A protein surface that mixes exposed hydrocarbon with amides and charged groups poses a double problem: a binder has to cover the greasy parts while leaving the polar ones with either partners or water. Here that surface is a mostly helical site on a G domain-containing protein from Halobacteroidaceae, and the binder is a nanobody (VHH).

Target sequence: MTSAILIGQPNVGKTSFLINFAQYLGVGELKLLVKRPAGFTATETYKLDTASQYLTSFNSHTTKELQSIKLKLPVGKQDKVMHLVDTCGLVSGIHSKQETRQAMSQTLQQIFNSQIVLHMIDLSKLDLEEGLEKIDQELYNFLNLKTGYSILANKVDLDTQGQSLKLLHDLVDENIVFPISALYQQGFVEVKSFLLKNI

Starting nanobody: QVQLVESGGGLVQAGGSLRLSCAASGYTDSISIVGWFRQAPGKEREGVAAMLVELGITLYADSVKGRFTISRDKGKNTVYLQMDSLKPEDTATYYCAAVSSGGSWKTSGQWGQGTQVTVSS

The two are predicted to dock like this:
Amino acid sequence: MTSAILIGQPNVGKTSFLINFAQYLGVGELKLLVKRPAGFTATETYKLDTASQYLTSFNSHTTKELQSIKLKLPVGKQDKVMHLVDTCGLVSGIHSKQETRQAMSQTLQQIFNSQIVLHMIDLSKLDLEEGLEKIDQELYNFLNLKTGYSILANKVDLDTQGQSLKLLHDLVDENIVFPISALYQQGFVEVKSFLLKNI
Amino acid sequence: QVQLVESGGGLVQAGGSLRLSCAASGYTDSISIVGWFRQAPGKEREGVAAMLVELGITLYADSVKGRFTISRDKGKNTVYLQMDSLKPEDTATYYCAAVSSGGSWKTSGQWGQGTQVTVSS
């Protein structure tokens, strides 16, 4: 209902953003909804520092599947839920088994029904000749009319001459782009304002 | 470029059904995404249903899931929205839209003019 989903390819900075944005908002704990191999889901609560280490090494330390992370906005009337979604699976599912197609369809359905979609891209990896990677372009093409959709152009601190951001503005609607640095907490005021406007 | 023409709107009582049609012409073989959107007076436009053509995946807003069905007749280049169990809340102007491979909703201009659906109590 009043949920926000954070999507993007692996290693674009989603985990760093979630942790540092939670810190920016004054959230001391993260509640992780995880799915165990037997299909059972449970909520695990971690202090922010512990969650940072756990999430940074998630694939190497656990067989659990992260389903969602709950993020509560300080001035909101309802809990906001931020879901971490790996969009690499969307591309690999085009010619794959039925079970993978069902998982992709469920992910797309969740994105379609989210009130707020934060689509993170790594500005430092934007190809000056080819532009956006195919999956990011397809997600933008699909989502750009949604009122609560925005692009988080992460790693703006590495774009010192503004060339990658300028290219991005040629490829997508610049009015829905928020330049940020998840690492240095740049641009977080604008993201918070966007979230509060779309509650 | 693709041209879209909607039809099938009208007045219907709550609990009734309507079928919207969207006829596509032009360079239709490059269409990668089709969708239905709606806008009620004083409200923002919202997605109702979408079909990712290459993947064969259909998507629905939670408010219409189980009641509305998007489908496509490739032979007639027509997209349909079957709307069952209609509620007064479904009253809106409904728009058909399409995205070609390599294009975007923003730049394509591939929208119909809209068809009015009114659901009376």

Residues are numbered sequentially along each chain, not by an antibody scheme. At the start, all three binding loops (CDR1, CDR2 and CDR3) and part of the framework touch the target. Each candidate is made from, and compared with, the best design so far, called the template. All structures and binding effects are computed rather than measured, so they may be mistaken.

Problem: Lys106 to Arg, in the binder's CDR3: keep or toss, as far as binding goes?

Solution: Either; predicted binding is unaffected, and the template keeps Lys. Lysine only grazes target Asn144 and Asp173, whereas arginine hydrogen-bonds with Asn144, lies against it and Leu145, and forms a salt bridge with Asp173. The contacts do not explain why these additions bring no benefit.

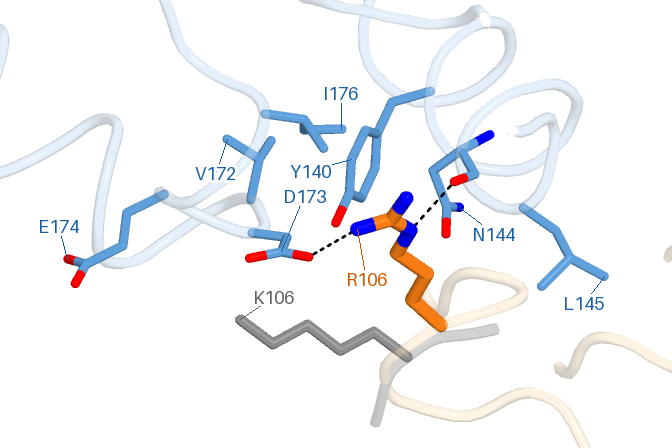
Lys106 to Arg near target Asn144, Leu145 and Asp173, with the old side chain gray, the new one orange and target residues blue. Dashes in these pictures mark polar contacts in a single prediction; the description keeps to bonds found in a majority of the models.

Problem: Were the binder to carry Leu59 to Trp in CDR2, how would it fare relative to the template?

Solution: Likely worse, so Leu stays. Leucine nestles among target Leu108, Gln109, Phe112 and Phe142, a largely hydrophobic patch. The tryptophan candidate cannot be placed reliably on the target, so its contacts are unknown; the indole may simply be too large.

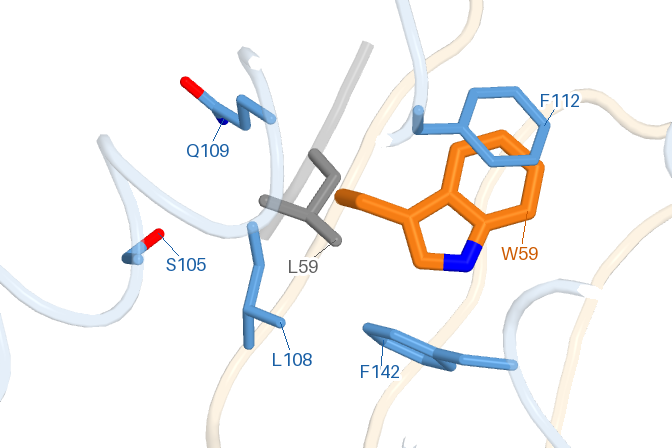
Leu59 to Trp beside target Leu108, Gln109, Phe112 and Phe142.

Problem: Would swapping the template for a candidate with Leu59 to Ile in CDR2 and Gly102 to Lys in CDR3 improve binding?

Solution: Yes, an improvement is predicted, and both mutations enter the template. Isoleucine retains leucine's contacts with target Leu108, Gln109 and Phe112 but gives up Phe142. Binder position 102 makes no lasting contact as either Gly or Lys. The contacts offer no clear reason for the gain, and neither mutation can be credited alone.

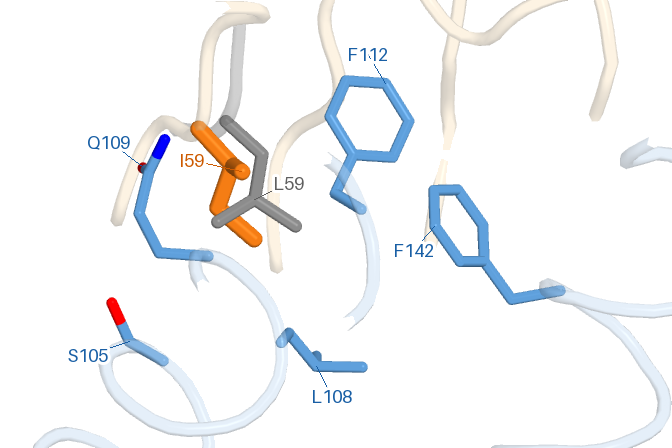
Leu59 to Ile beside target Leu108, Gln109, Phe112 and Phe142.

Problem: Does Leu55 to Asn, in CDR2, leave the binder's affinity intact?

Solution: No, predicted affinity drops sharply, and Leu stays. Leucine rests against target Gln98 and Arg101, while the asparagine candidate yields no trustworthy bound arrangement. Both target residues have hydrocarbon stems beneath their polar tips, which leucine probably covers better than a polar amide can.

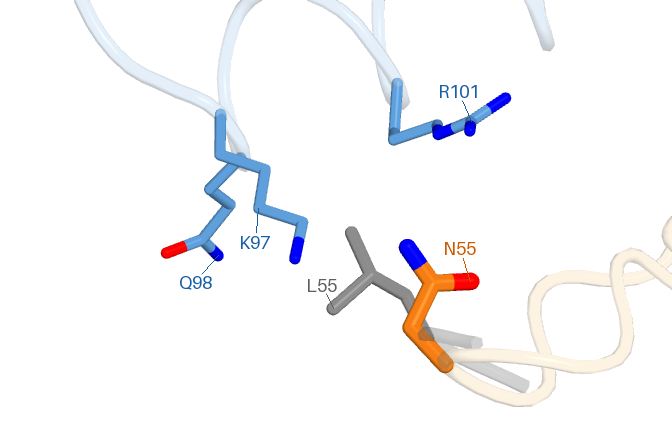
Leu55 to Asn, laid onto the earlier design's pose, near target Lys97, Gln98 and Arg101.

Problem: Ser100 to Thr, in the binder's CDR3: keep or toss?

Solution: Either; modelled binding is about the same, and Ser remains. Both side chains merely brush target Asn141, so the extra methyl group appears to have little to act on.

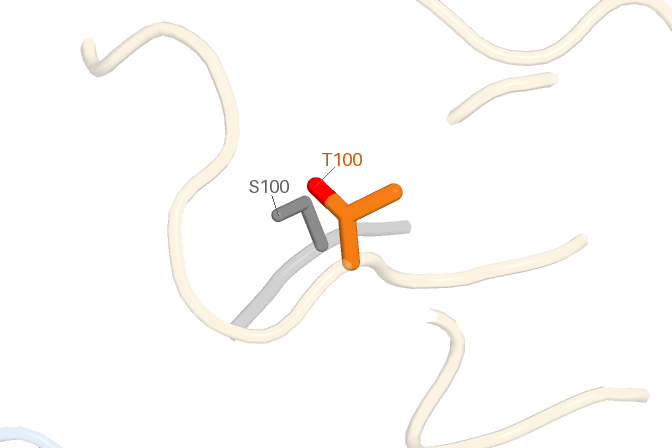
Ser100 to Thr, with no target residue close enough to be drawn.

Problem: With Glu54 to Asp in CDR2, how would the binder compare with the template?

Solution: Likely better, and this candidate becomes the template. Either acid lies against target Lys97 and forms a salt bridge with it. Elsewhere, binder Arg45 gains a hydrogen bond to the backbone of target Leu145, and binder Asp62 settles against target Asn113. The shorter acid may preserve the charge pair while letting the framework sit more snugly.

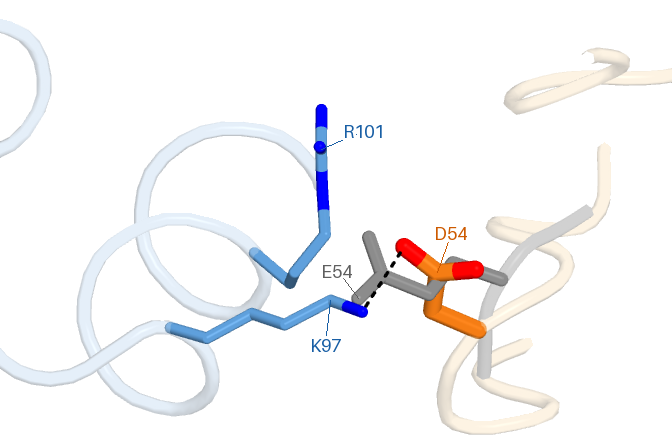
Glu54 to Asp near target Lys97 and Arg101.

Problem: Would replacing the template with the Val99 to Gly candidate, altered in CDR3, improve its hold on the target?

Solution: Yes, it is a computed improvement, and Gly99 is carried forward. Valine presses on target Glu138, Asn141 and Phe142, which glycine hardly reaches. In exchange, the backbone of binder Ser100 hydrogen-bonds to target Asn141, and binder Ser101 meets target Lys134 and Glu138. Removing a branched side chain plausibly frees the loop to settle along the helix.

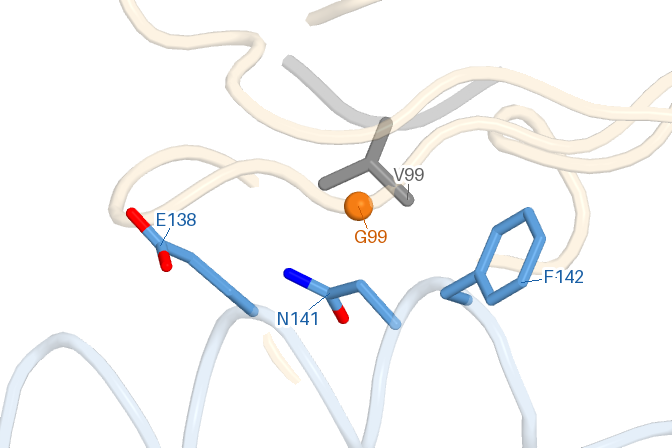
Val99 to Gly beside target Glu138, Asn141 and Phe142.

Problem: Is the binder's affinity unchanged by Ile33 to Arg, in CDR1?

Solution: No, it is predicted to fall steeply, so Ile stays. Isoleucine sits on target Phe142; arginine lies against Asn141 instead, and the binder shifts. Binder Phe37 also loses target Phe142, and binder Ser32 loses its hydrogen bond to target Glu138. A long, charged side chain seems ill suited to covering this aromatic ring.

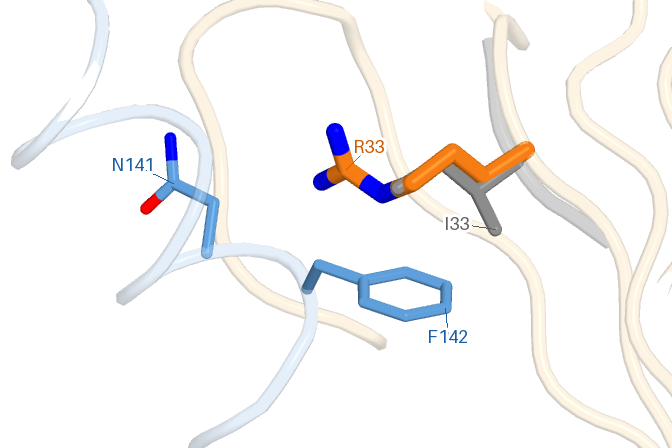
Ile33 to Arg near target Asn141 and Phe142, with the old binder laid onto the new pose.

Problem: Ala97 to Tyr together with Ser101 to Tyr, both in the binder's CDR3: keep or toss?

Solution: Toss; predicted binding worsens greatly. Binder Ala97 touches target Phe142, whereas Tyr97 reaches target Leu145 and hydrogen-bonds to the backbone of Asn141. Binder Tyr101 keeps serine's contacts with target Lys134 and Glu138. The binder moves, losing hydrogen bonds from its Ser32 and Arg45. Crowding is a reasonable guess, but neither tyrosine can be singled out.

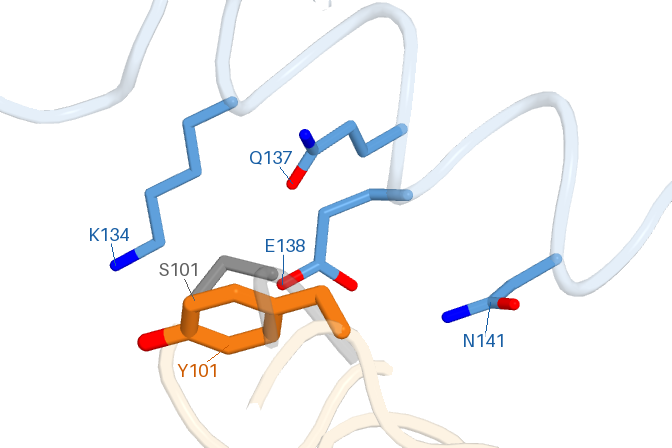
Ser101 to Tyr near target Lys134, Gln137, Glu138 and Asn141.

Problem: Were the binder to carry Ile57 to Glu in CDR2, how would it fare?

Solution: Likely on par with the template, which keeps Ile. Isoleucine leans on target Arg101, while glutamate hydrogen-bonds to target Ser105. In these polar surroundings, one kind of contact may make up for the other.

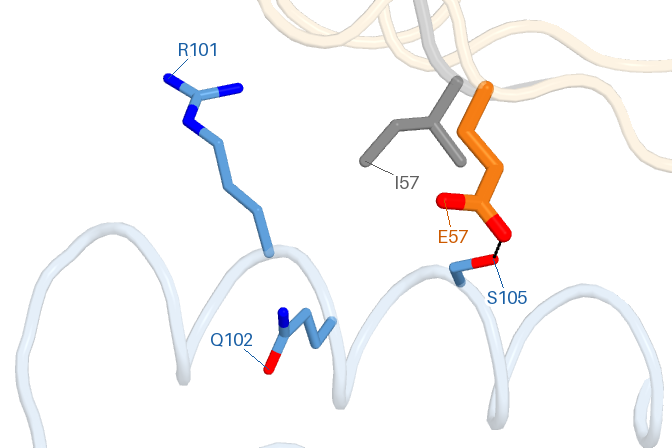
Ile57 to Glu beside target Arg101, Gln102 and Ser105.

Problem: Would trading the template for the Lys106 to Ala candidate, altered in CDR3, improve binding?

Solution: No, it is predicted to be a lateral change, and Lys remains. In the current template, lysine hydrogen-bonds to the backbone of target His169 and touches Asp170 and Val172. Alanine has no persistent contact. Together with the arginine result, this suggests that contacts from this position contribute little overall.

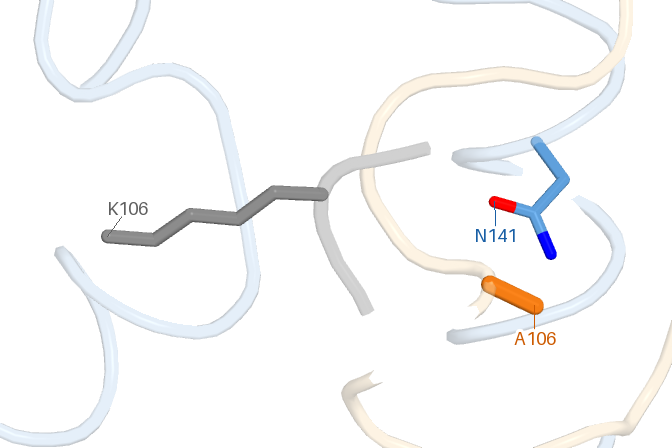
Lys106 to Ala with target Asn141, the old binder laid onto the new pose.

Problem: Does Ala98 to Ser, in CDR3, leave the binder's affinity intact?

Solution: Yes, computed affinity is intact, and the template is unchanged. Both residues only skim target Asn141 and Phe142, so the hydroxyl apparently finds no partner there. A new salt bridge between binder Lys106 and target Glu174 brings no evident advantage.

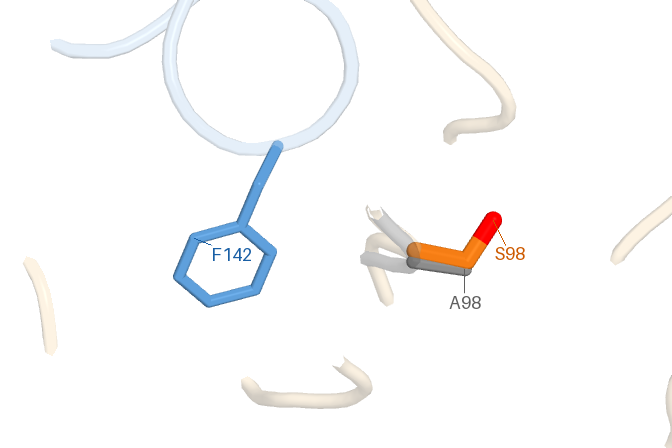
Ala98 to Ser near target Phe142.

Problem: Val34 to Tyr, in the binder's CDR1: keep or toss?

Solution: Either; binding is expected to be unaffected, and Val stays. Despite its size, tyrosine makes the same glancing contact with target Phe142 as valine, suggesting that its bulk is directed away from the interface. Gains elsewhere, including binder Ile33 against target Leu108, do not tip the balance.

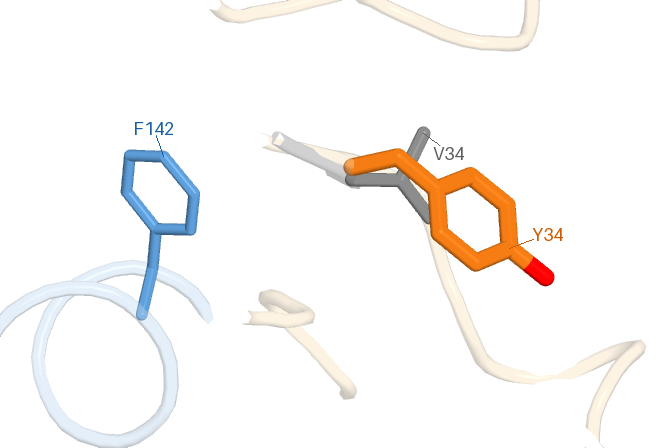
Val34 to Tyr near target Phe142.

Problem: If the binder carried Ile33 to Val in CDR1 and Ser101 to Lys in CDR3, how would it compare with the template?

Solution: Likely far worse, so neither is adopted. Valine still contacts target Phe142, but lysine gives up serine's contacts with target Lys134 and Glu138 and scarcely reaches Asn141. Binder Arg45 also loses hydrogen bonds to the backbone of target Leu145 and Thr147. Thinner cover on the ring, a poorly fitting lysine, or both could be responsible.

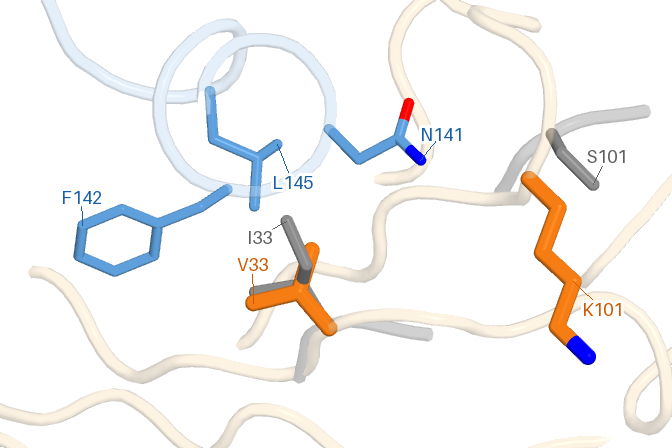
Ile33 to Val and Ser101 to Lys with target Asn141, Phe142 and Leu145, the old binder laid onto the new pose.

Problem: Would swapping the template for the Ser100 to Tyr candidate, altered in CDR3, improve binding?

Solution: No, the prediction is a sideways move, and Ser remains. The backbone hydrogen bond to target Asn141 survives and tyrosine adds packing there, while binder Ser101 loses touch with target Glu138. A contact made through the backbone may explain why the side chain matters so little.

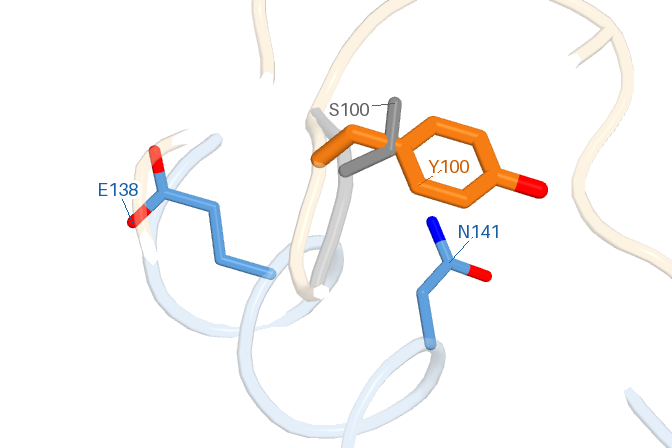
Ser100 to Tyr beside target Glu138 and Asn141.

Problem: Does Ala97 to Gly, in CDR3, leave the binder's affinity as it is?

Solution: Yes, modelled affinity holds, and the template keeps Ala. Alanine's packing against target Phe142 fades to faint contact with Phe142 and Leu145, while binder Asp54 gains a salt bridge with target Arg101. The methyl group appears dispensable.

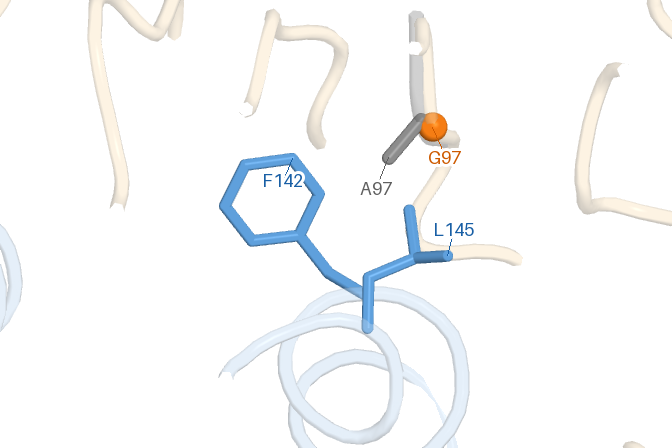
Ala97 to Gly near target Phe142 and Leu145.

Problem: Gly99 to Tyr, in the binder's CDR3: keep or toss?

Solution: Toss; predicted binding is much weaker. Glycine lightly brushes target Glu138, Asn141 and Phe142, whereas tyrosine lies on Asn141 and Leu145 and hydrogen-bonds to Asn144. The binder shifts, however, parting its Ser32, Phe37 and Ala50 from their respective contacts with target Glu138, Phe142 and Phe112. As with valine, bulk here probably hinders the fit of the surrounding residues.

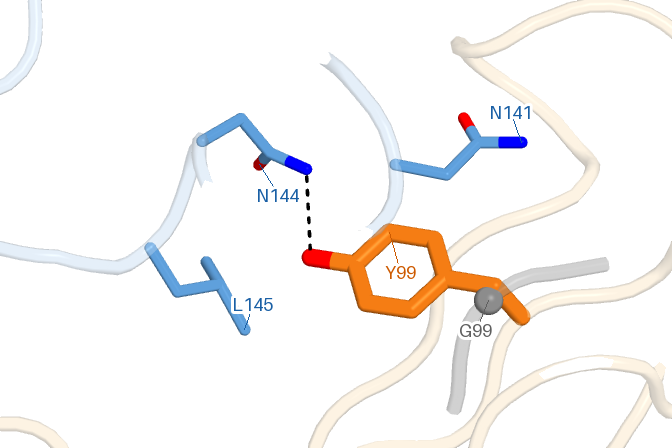
Gly99 to Tyr near target Asn141, Asn144 and Leu145, with the old binder laid onto the new pose.

The best design overall carries Glu54 to Asp, Leu59 to Ile, Val99 to Gly and Gly102 to Lys. It is predicted to bind far better than the starting nanobody, and its interface is modelled with confidence.

Final sequence: QVQLVESGGGLVQAGGSLRLSCAASGYTDSISIVGWFRQAPGKEREGVAAMLVDLGITIYADSVKGRFTISRDKGKNTVYLQMDSLKPEDTATYYCAAGSSKGSWKTSGQWGQGTQVTVSS

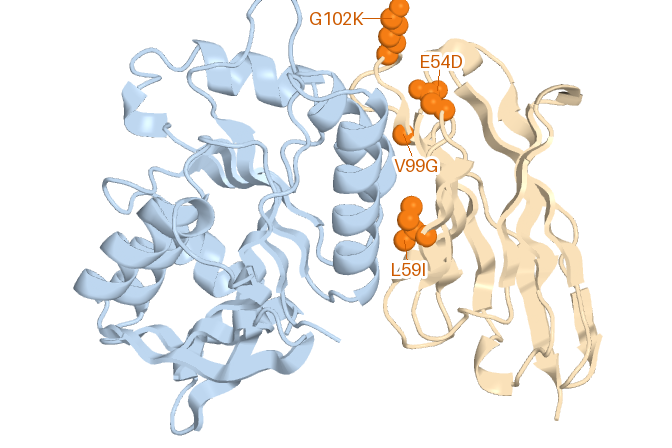
The whole final complex, with the target pale blue, the binder pale orange and the side chains that differ from the start as orange spheres.

For this target, the predictions favor close hydrophobic cover over Leu108, Phe112, Phe142 and Leu145. Binder Ile33, Phe37 and Ala50 gather around target Phe142, binder Leu52 and Ile59 cover target Leu108, and binder Trp111 lies on target Leu145. Medium-sized aliphatic side chains are favored at binder positions 33 and 59, and also at 55, where leucine meets target Arg101. The support for Ile59 over Leu comes only in combination with Lys102.

Around that core, the predictions favor a short acid at binder position 54 and glycine at 99, which seems to let the binder's Ser100 backbone and Ser101 reach the target helix. Hydrogen bonds from binder Ser32 to target Glu138, and from binder Arg45 to target Leu145 and Thr147, accompany this arrangement, though neither binder residue is tested directly. Binder positions 34, 57, 98, 100 and 106 accept the substitutions tried without predicted gain, as does 97 with glycine.

The changes to avoid in the binder are Arg at 33, Asn at 55, Trp at 59 and bulk at 99, along with the pairs Tyr97 with Tyr101 and Val33 with Lys101. Overall, the predictions favor side chains that let the whole binding face settle, even when a larger one would make more contacts of its own.